# Substitutions in an antibody Fv modelled against a bacterial DUF6265 family protein

Target, a bacterial DUF6265 family protein: MQGSWHGEAFGGQIQEVWTPPLGDSMMCAFKLVVNNKVQFYELCQIREENGTLVLRLKHFNGDLKSWETKDETVDFPLVKLEENKVYFDGFTIEKAADDKLNMYVVISEAGKKEEMTFNYTRTID

Starting Fv, with VH and VL each numbered sequentially: VH: QITLKESGPTLVKPTQTLTLTCTVSGFPVILFSIHWIRQPPGKALEWLGVIWVLGSTDYNAAFMSRLTITKDNSKNQVVLTMNNMDPVDTATYYCARKNMRRRGFAYWGQGTLVTVSS VL: DIQMTQSPSSLSASVGDRVTITCKASQDVDYKFAWYQQKPGKAPKLLIYDATNLQTGVPDRFSGSGYGTDFTFTISSLQPEDIATYFCQQMYTVPVTFGQGTKLEIK

Co-folded model of the target and the binder:
Amino acid sequence: MQGSWHGEAFGGQIQEVWTPPLGDSMMCAFKLVVNNKVQFYELCQIREENGTLVLRLKHFNGDLKSWETKDETVDFPLVKLEENKVYFDGFTIEKAADDKLNMYVVISEAGKKEEMTFNYTRTID
Amino acid sequence: QITLKESGPTLVKPTQTLTLTCTVSGFPVILFSIHWIRQPPGKALEWLGVIWVLGSTDYNAAFMSRLTITKDNSKNQVVLTMNNMDPVDTATYYCARKNMRRRGFAYWGQGTLVTVSS
Amino acid sequence: DIQMTQSPSSLSASVGDRVTITCKASQDVDYKFAWYQQKPGKAPKLLIYDATNLQTGVPDRFSGSGYGTDFTFTISSLQPEDIATYFCQQMYTVPVTFGQGTKLEIK
């Protein structure tokens, strides 16, 4: 999933960039733009910890003020690996083709569960 | 800075429909649930309902026949509509948001007092 | 619906006193519970989220404890600015419900 990706979600445009693996980690940057204005950024990592993988992220406003506090992160531990799917707990990544990437994010609140879908196409320079 | 602000009429006659708008700033409304809560003068807070991230709603059963909550993600607004207002519905009306994965409303609007009288 | 019962309904204490307020949920709400302060004419202010965690910017004299059905809110040393009404709240399931409040006054 290394490389640059783009798509549409939430009535806007999304962009995501993944770095190659280095130091038992991959990092990612994400942004959502609606009406030509950045709504938020994410800084993400997939990292090897204690014999397994964890997807970890923080959210930032367009001015880089964070949603999470200094030591707080949002963590998705690995649940299952398949040939073209990685299942984290509440976050699934699917390689649908060499140029197609899908992400599925679950949020739960007060007994309500919602799944958000992000469909990406590889950005070619 | 994260803010929420309720706007709409402050005086409504019995049987009329109340429409209140919650305008938010400092965060995209598309990524958060927005709750409506009211407080009659001198009484406890009453939860009215919520619009979830993907646009579905849940309402307090005591009010659900009269309530509609909608949102406009491009305007960063959430709208409460409450039909058939009665003097007992006189209250301060708030919109509120919680922090992600935390239980508790960290952000409230200042509230708007809505008086229902003839 | 989950009922939230606070005790006491009102409380009078001196500056420097330790103040304790309790809240009981009619059903298990896990840690999905919060405490608020509300001053007259103002919106509620979140003090404690997830039963025990202090909200950013809240003085550390405030604390919360409990899990499941029985929750306790404590002010370790009462200050004059702590005159307010305090509410508990569950967010385990909808409808979200609040306690009736505890009015705190300084002697």

All structures and binding outcomes described here are computed predictions, and none comes from a measurement.

## VH P28→A

VH P28→A, in CDR-H1, is predicted to be strongly beneficial. The proline packs against target Q39 and W67, whereas alanine keeps only W67. New contacts appear elsewhere: VH I30 meets target F40, VH M100 meets target V74, and VL T56 hydrogen-bonds to target E72. A smaller, less constrained residue may let the surrounding loops settle more closely onto the target. This mutant becomes the template, the best design so far and the basis for further substitution.

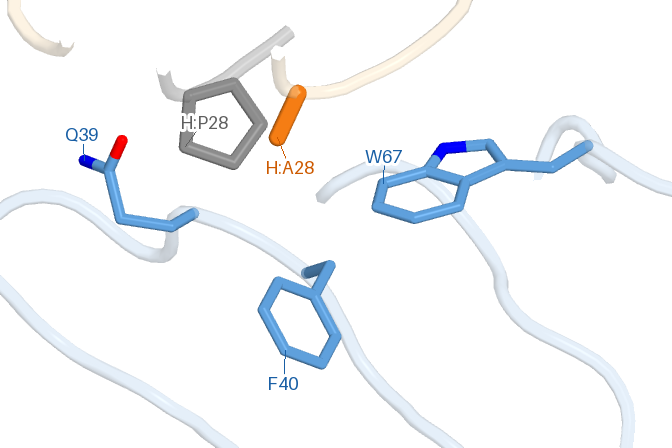
VH P28→A beside target Q39, F40 and W67, with the old side chain in gray, the new one in orange and target residues in blue. Here and below, any dashes link polar atoms that lie close in one sampled model; the text follows the consensus of the predictions, so the two can differ.

## VH K98→G and R103→T with VL M91→A and V94→T

Combining VH K98→G and R103→T in CDR-H3 with VL M91→A and V94→T in CDR-L3 weakens the modelled interaction. VH G98 lacks the lysine's packing and salt bridge with target E109, and VL T94 loses a backbone hydrogen bond to target A110. Marginal contacts of VH R103 with target S108 and of VL M91 with target E109 also disappear, as does the hydrogen bond from VH G26 to target N61. No single substitution can be blamed, and none is retained.

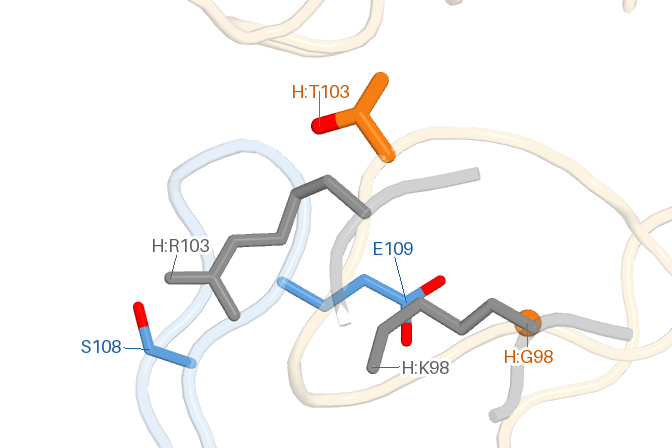
VH K98→G and R103→T with target S108 and E109.

## VH L54→F

The predicted effect of VH L54→F, in CDR-H2, is strongly negative. Leucine rests against target E114 and forms a backbone hydrogen bond to it. Phenylalanine preserves both and also reaches target F10, E115 and M116. However, VH G26 loses its bond to target N61, and VH I30 leaves target F40. The ring may make room for itself at the expense of CDR-H1. The template keeps leucine.

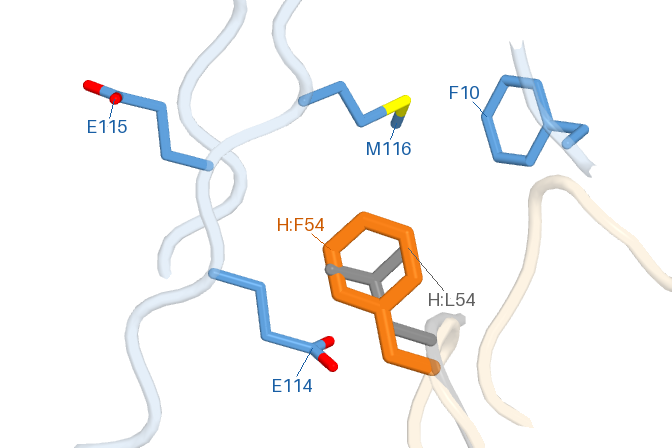
VH L54→F with target F10, E114, E115 and M116.

## VH I30→L and R101→K with VL T93→V and V94→T

The mutant carrying VH I30→L and R101→K with VL T93→V and V94→T is superior by the score. In CDR-H1, VH L30 keeps target F10 but exchanges target F40 for L32 and Q39. In CDR-H3, VH K101 gives up the arginine's salt bridge with target D89 and adds packing against target D75. It still lies against target V74 and F76 and bonds to the backbone of target D75 and D89, a role that suits an aliphatic stem with a donor at its tip.

The CDR-L3 contacts are unchanged: VL V93 grazes target A110 and G111, and VL T94 keeps the backbone bond to target A110. The gain cannot be assigned to one substitution, and all four enter the template.

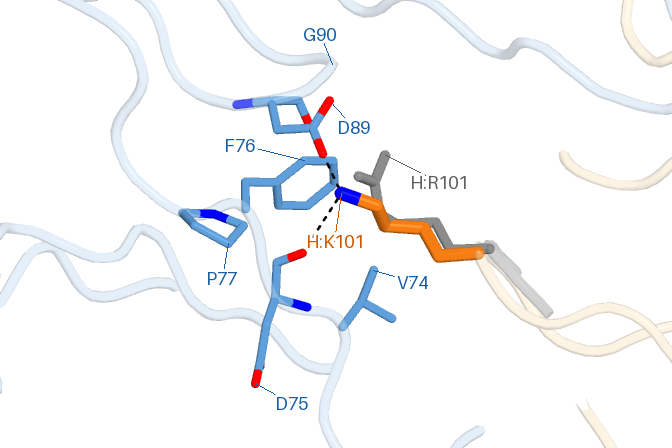
VH R101→K with target V74, D75, F76 and D89.

## VH L54→F on the updated template

With VH L30 now in place, VH L54→F is predicted to be strongly deleterious. Leucine here packs against target E114 and M116 and keeps its backbone bond to E114. The mutant cannot be placed on the target with confidence, so its contacts cannot be interpreted. Phenylalanine is thus disfavored in both backgrounds, and leucine stays.

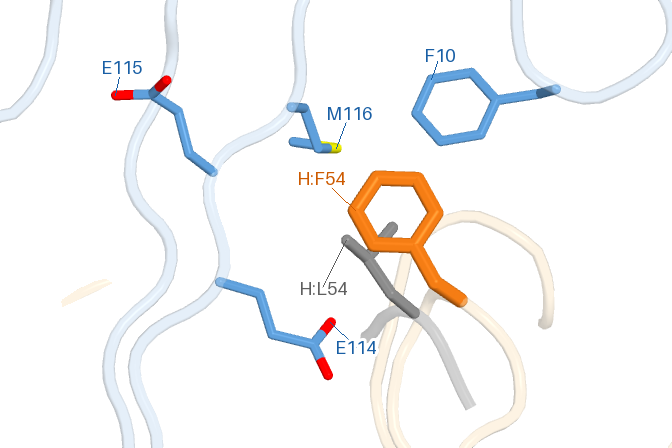
VH L54→F near target F10, E114, E115 and M116.

## VH K98→R

VH K98→R, in CDR-H3, makes the modelled interaction much weaker. Both side chains pack against target E109 and form a salt bridge with it, so the losses lie elsewhere. VH K101 parts from target V74 and the backbone of target D75, and VH G26 no longer bonds to target N61. The larger guanidinium group may displace neighboring loops even though the charge is conserved. Lysine is retained.

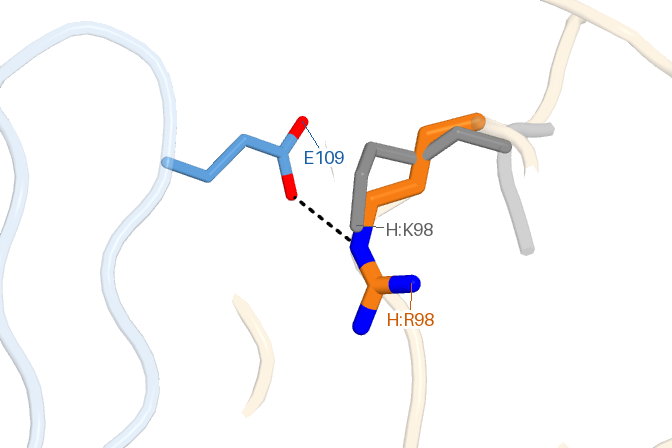
VH K98→R with target E109.

## VH V53→I

The CDR-H2 mutant VH V53→I is inferior by the score. Isoleucine reproduces the valine's packing against target I107 and its backbone bond to target E114. The extra carbon finds no new partner, while hydrogen bonds from VH G26 to target N61 and from VH K101 to target D75 are lost. Valine probably fills the available space already, and it stays in the template.

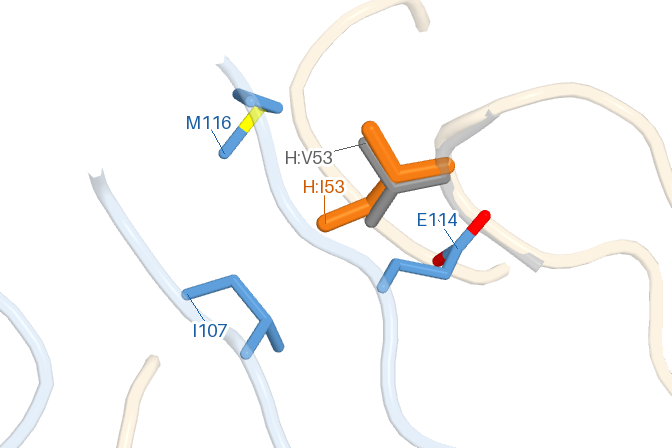
VH V53→I with target I107, E114 and M116.

## VH F27→M

VH F27→M, in CDR-H1, has a negative predicted effect. Either residue contacts target W67, but in the mutant VH K101 loses its bond to the backbone of target D75. A rigid aromatic ring may suit the tryptophan, or support the loop, better than a flexible thioether, although the contacts do not establish this. The template is unchanged.

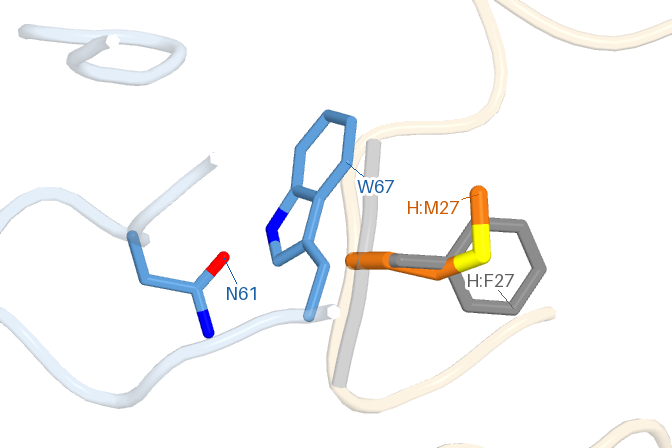
VH F27→M with target N61 and W67.

## VL M91→G

VL M91→G, in CDR-L3, is predicted to be highly deleterious. Methionine only brushes target E109 and A110, and glycine only A110, yet the VH contacts rearrange. VH I2 leaves target W67, VH L31 leaves target F10, and VH G26 loses its bond to target N61. New packing of VH L30, V53 and R102 against target F40, M116 and I107, respectively, does not compensate. The methionine may help position the VH loops, and it is kept.

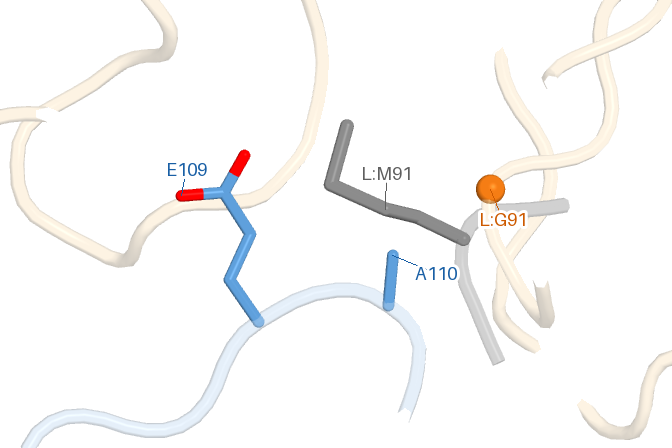
VL M91→G with target E109 and A110.

## VH L30→F

With VH L30→F in CDR-H1, the modelled interaction weakens sharply. Phenylalanine retains the leucine's contacts with target F10, L32 and Q39 and adds target F40, so the contacts alone do not explain the result. The bulkier ring may fit this largely hydrophobic patch only with strain. Leucine remains in the template.

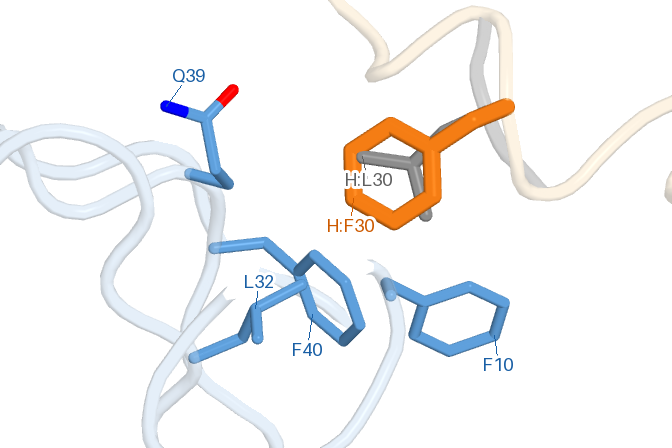
VH L30→F with target F10, L32, Q39 and F40.

## VH G26→P

VH G26→P, at the start of CDR-H1, is far inferior by the score. Proline keeps the backbone hydrogen bond to target N61 and adds another to target W67, while VH K101 loses its bond to target D75. Glycine can adopt backbone conformations that proline cannot, so the added bond may come at a cost in loop geometry. The substitution is not carried forward.

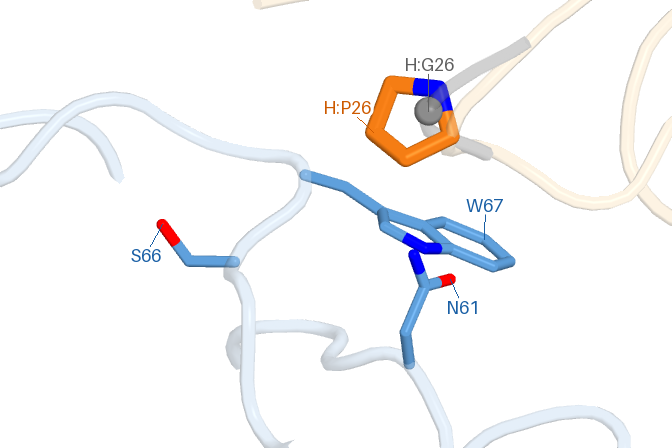
VH G26→P with target N61, S66 and W67.

## VH A28→V

The predicted effect of VH A28→V, in CDR-H1, is negative. Alanine contacts only target W67, whereas valine also reaches target Q39 and F40. The backbone bond of VH G26 moves from target N61 to W67, and VH K101 loses its bond to target D75. Both valine and proline fare worse than alanine, which suggests that a small side chain seats this loop best. Alanine is retained.

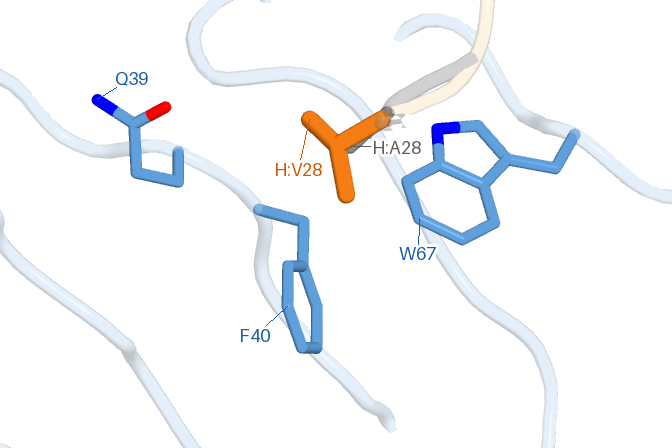
VH A28→V with target Q39, F40 and W67.

## VH R103→N

VH R103→N, in CDR-H3, is predicted to be beneficial. Arginine hydrogen-bonds to the backbone of target S108, whereas asparagine has no persistent partner on the target. VH K98 also loses its salt bridge with target E109, so the contacts do not account for the gain. One possibility is that removing a charge eases repulsion within this very basic loop. The mutant becomes the template.

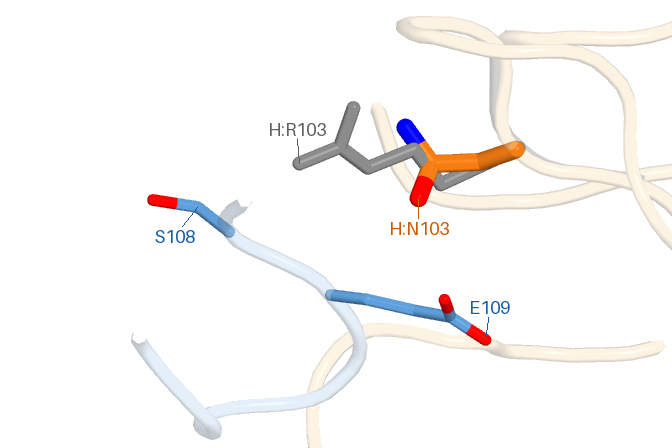
VH R103→N with target S108 and E109.

## VH A28→P, L30→F, F32→Y and K101→G

Together, VH A28→P, L30→F, F32→Y and K101→G make the modelled interaction much weaker. Packing around target W67 largely dissolves: VH I2, F27 and P28 disengage, and VH Y32 only skims it. VH F30 keeps target F10 and L32 but not Q39, and VH G26 loses target N61. In CDR-H3, VH G101 forfeits the lysine's packing against target V74 and F76 and its bonds to target D75 and D89.

VH P28 and F30 are each disfavored in single-substitution comparisons, but the effects of the other two changes cannot be separated. The template stands.

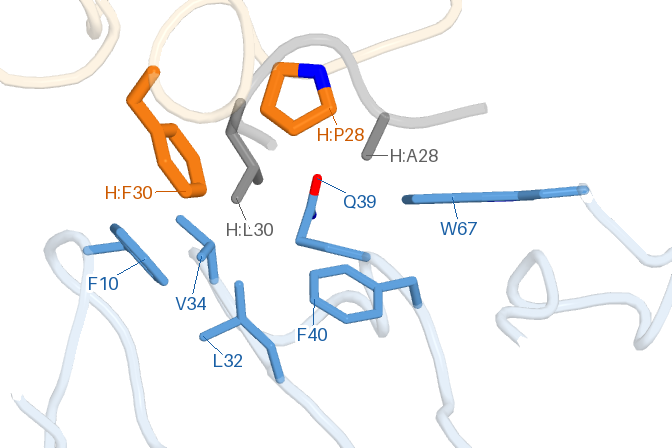
VH L30→F and A28→P with target F10, L32, Q39, F40 and W67.

## VL V93→F

VL V93→F, in CDR-L3, is predicted to be roughly neutral. Valine makes glancing contact with target A110 and G111, and phenylalanine packs against target G111. A loop glycine offers little surface for burying a ring, which may be why the closer contact brings no clear advantage. The template keeps valine.

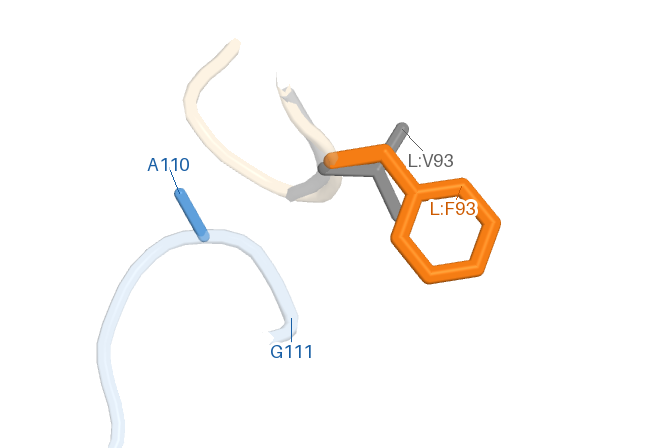
VL V93→F with target A110 and G111.

## Final design and predicted preferences of the target

The best design overall carries VH P28→A, I30→L, R101→K and R103→N with VL T93→V and V94→T. It is far superior to the starting Fv by the score, and its interface is predicted with confidence.

Final Fv: VH: QITLKESGPTLVKPTQTLTLTCTVSGFAVLLFSIHWIRQPPGKALEWLGVIWVLGSTDYNAAFMSRLTITKDNSKNQVVLTMNNMDPVDTATYYCARKNMKRNGFAYWGQGTLVTVSS VL: DIQMTQSPSSLSASVGDRVTITCKASQDVDYKFAWYQQKPGKAPKLLIYDATNLQTGVPDRFSGSGYGTDFTFTISSLQPEDIATYFCQQMYVTPVTFGQGTKLEIK

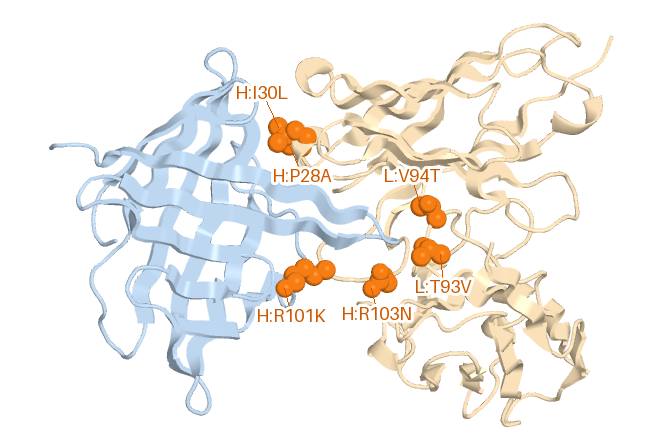
The final complex, with the target in pale blue, the binder in pale orange and side chains that differ from the start as orange spheres.

The predictions favor a hydrophobic CDR-H1 of closely matched size. VH F27, A28, L31 and F32, with framework VH I2, gather around target W67, while VH L30 and L31 together cover target F10, L32 and F40. Among the residues tried, the preferences are glycine at VH 26, an aromatic ring at VH 27, alanine at VH 28, and leucine over phenylalanine at VH 30.

Along target residues I107 to E114, the modelled interface combines hydrogen bonds with close packing. VH S33 and H35 bond to target E109, against which VH W52 and K98 pack, and VH S56 bonds to target K112. The aliphatic VH V53 and L54 make backbone bonds to target E114, and VL Y92 and T94 pair with the backbone of target G111 and A110. Elsewhere, long side chains carry the contacts: VH M100 and K101 cover target H59, V74 and F76, and VH R102 forms a salt bridge with target E72.

The predictions disfavor extra bulk at VH 28, 30, 53, 54 and 98, even where it adds contacts, as well as proline at VH 26 or 28 and removal of the VL M91 side chain. They favor lysine over arginine at VH 98 and uncharged asparagine over arginine at VH 103, while VL 93 tolerates either valine or phenylalanine.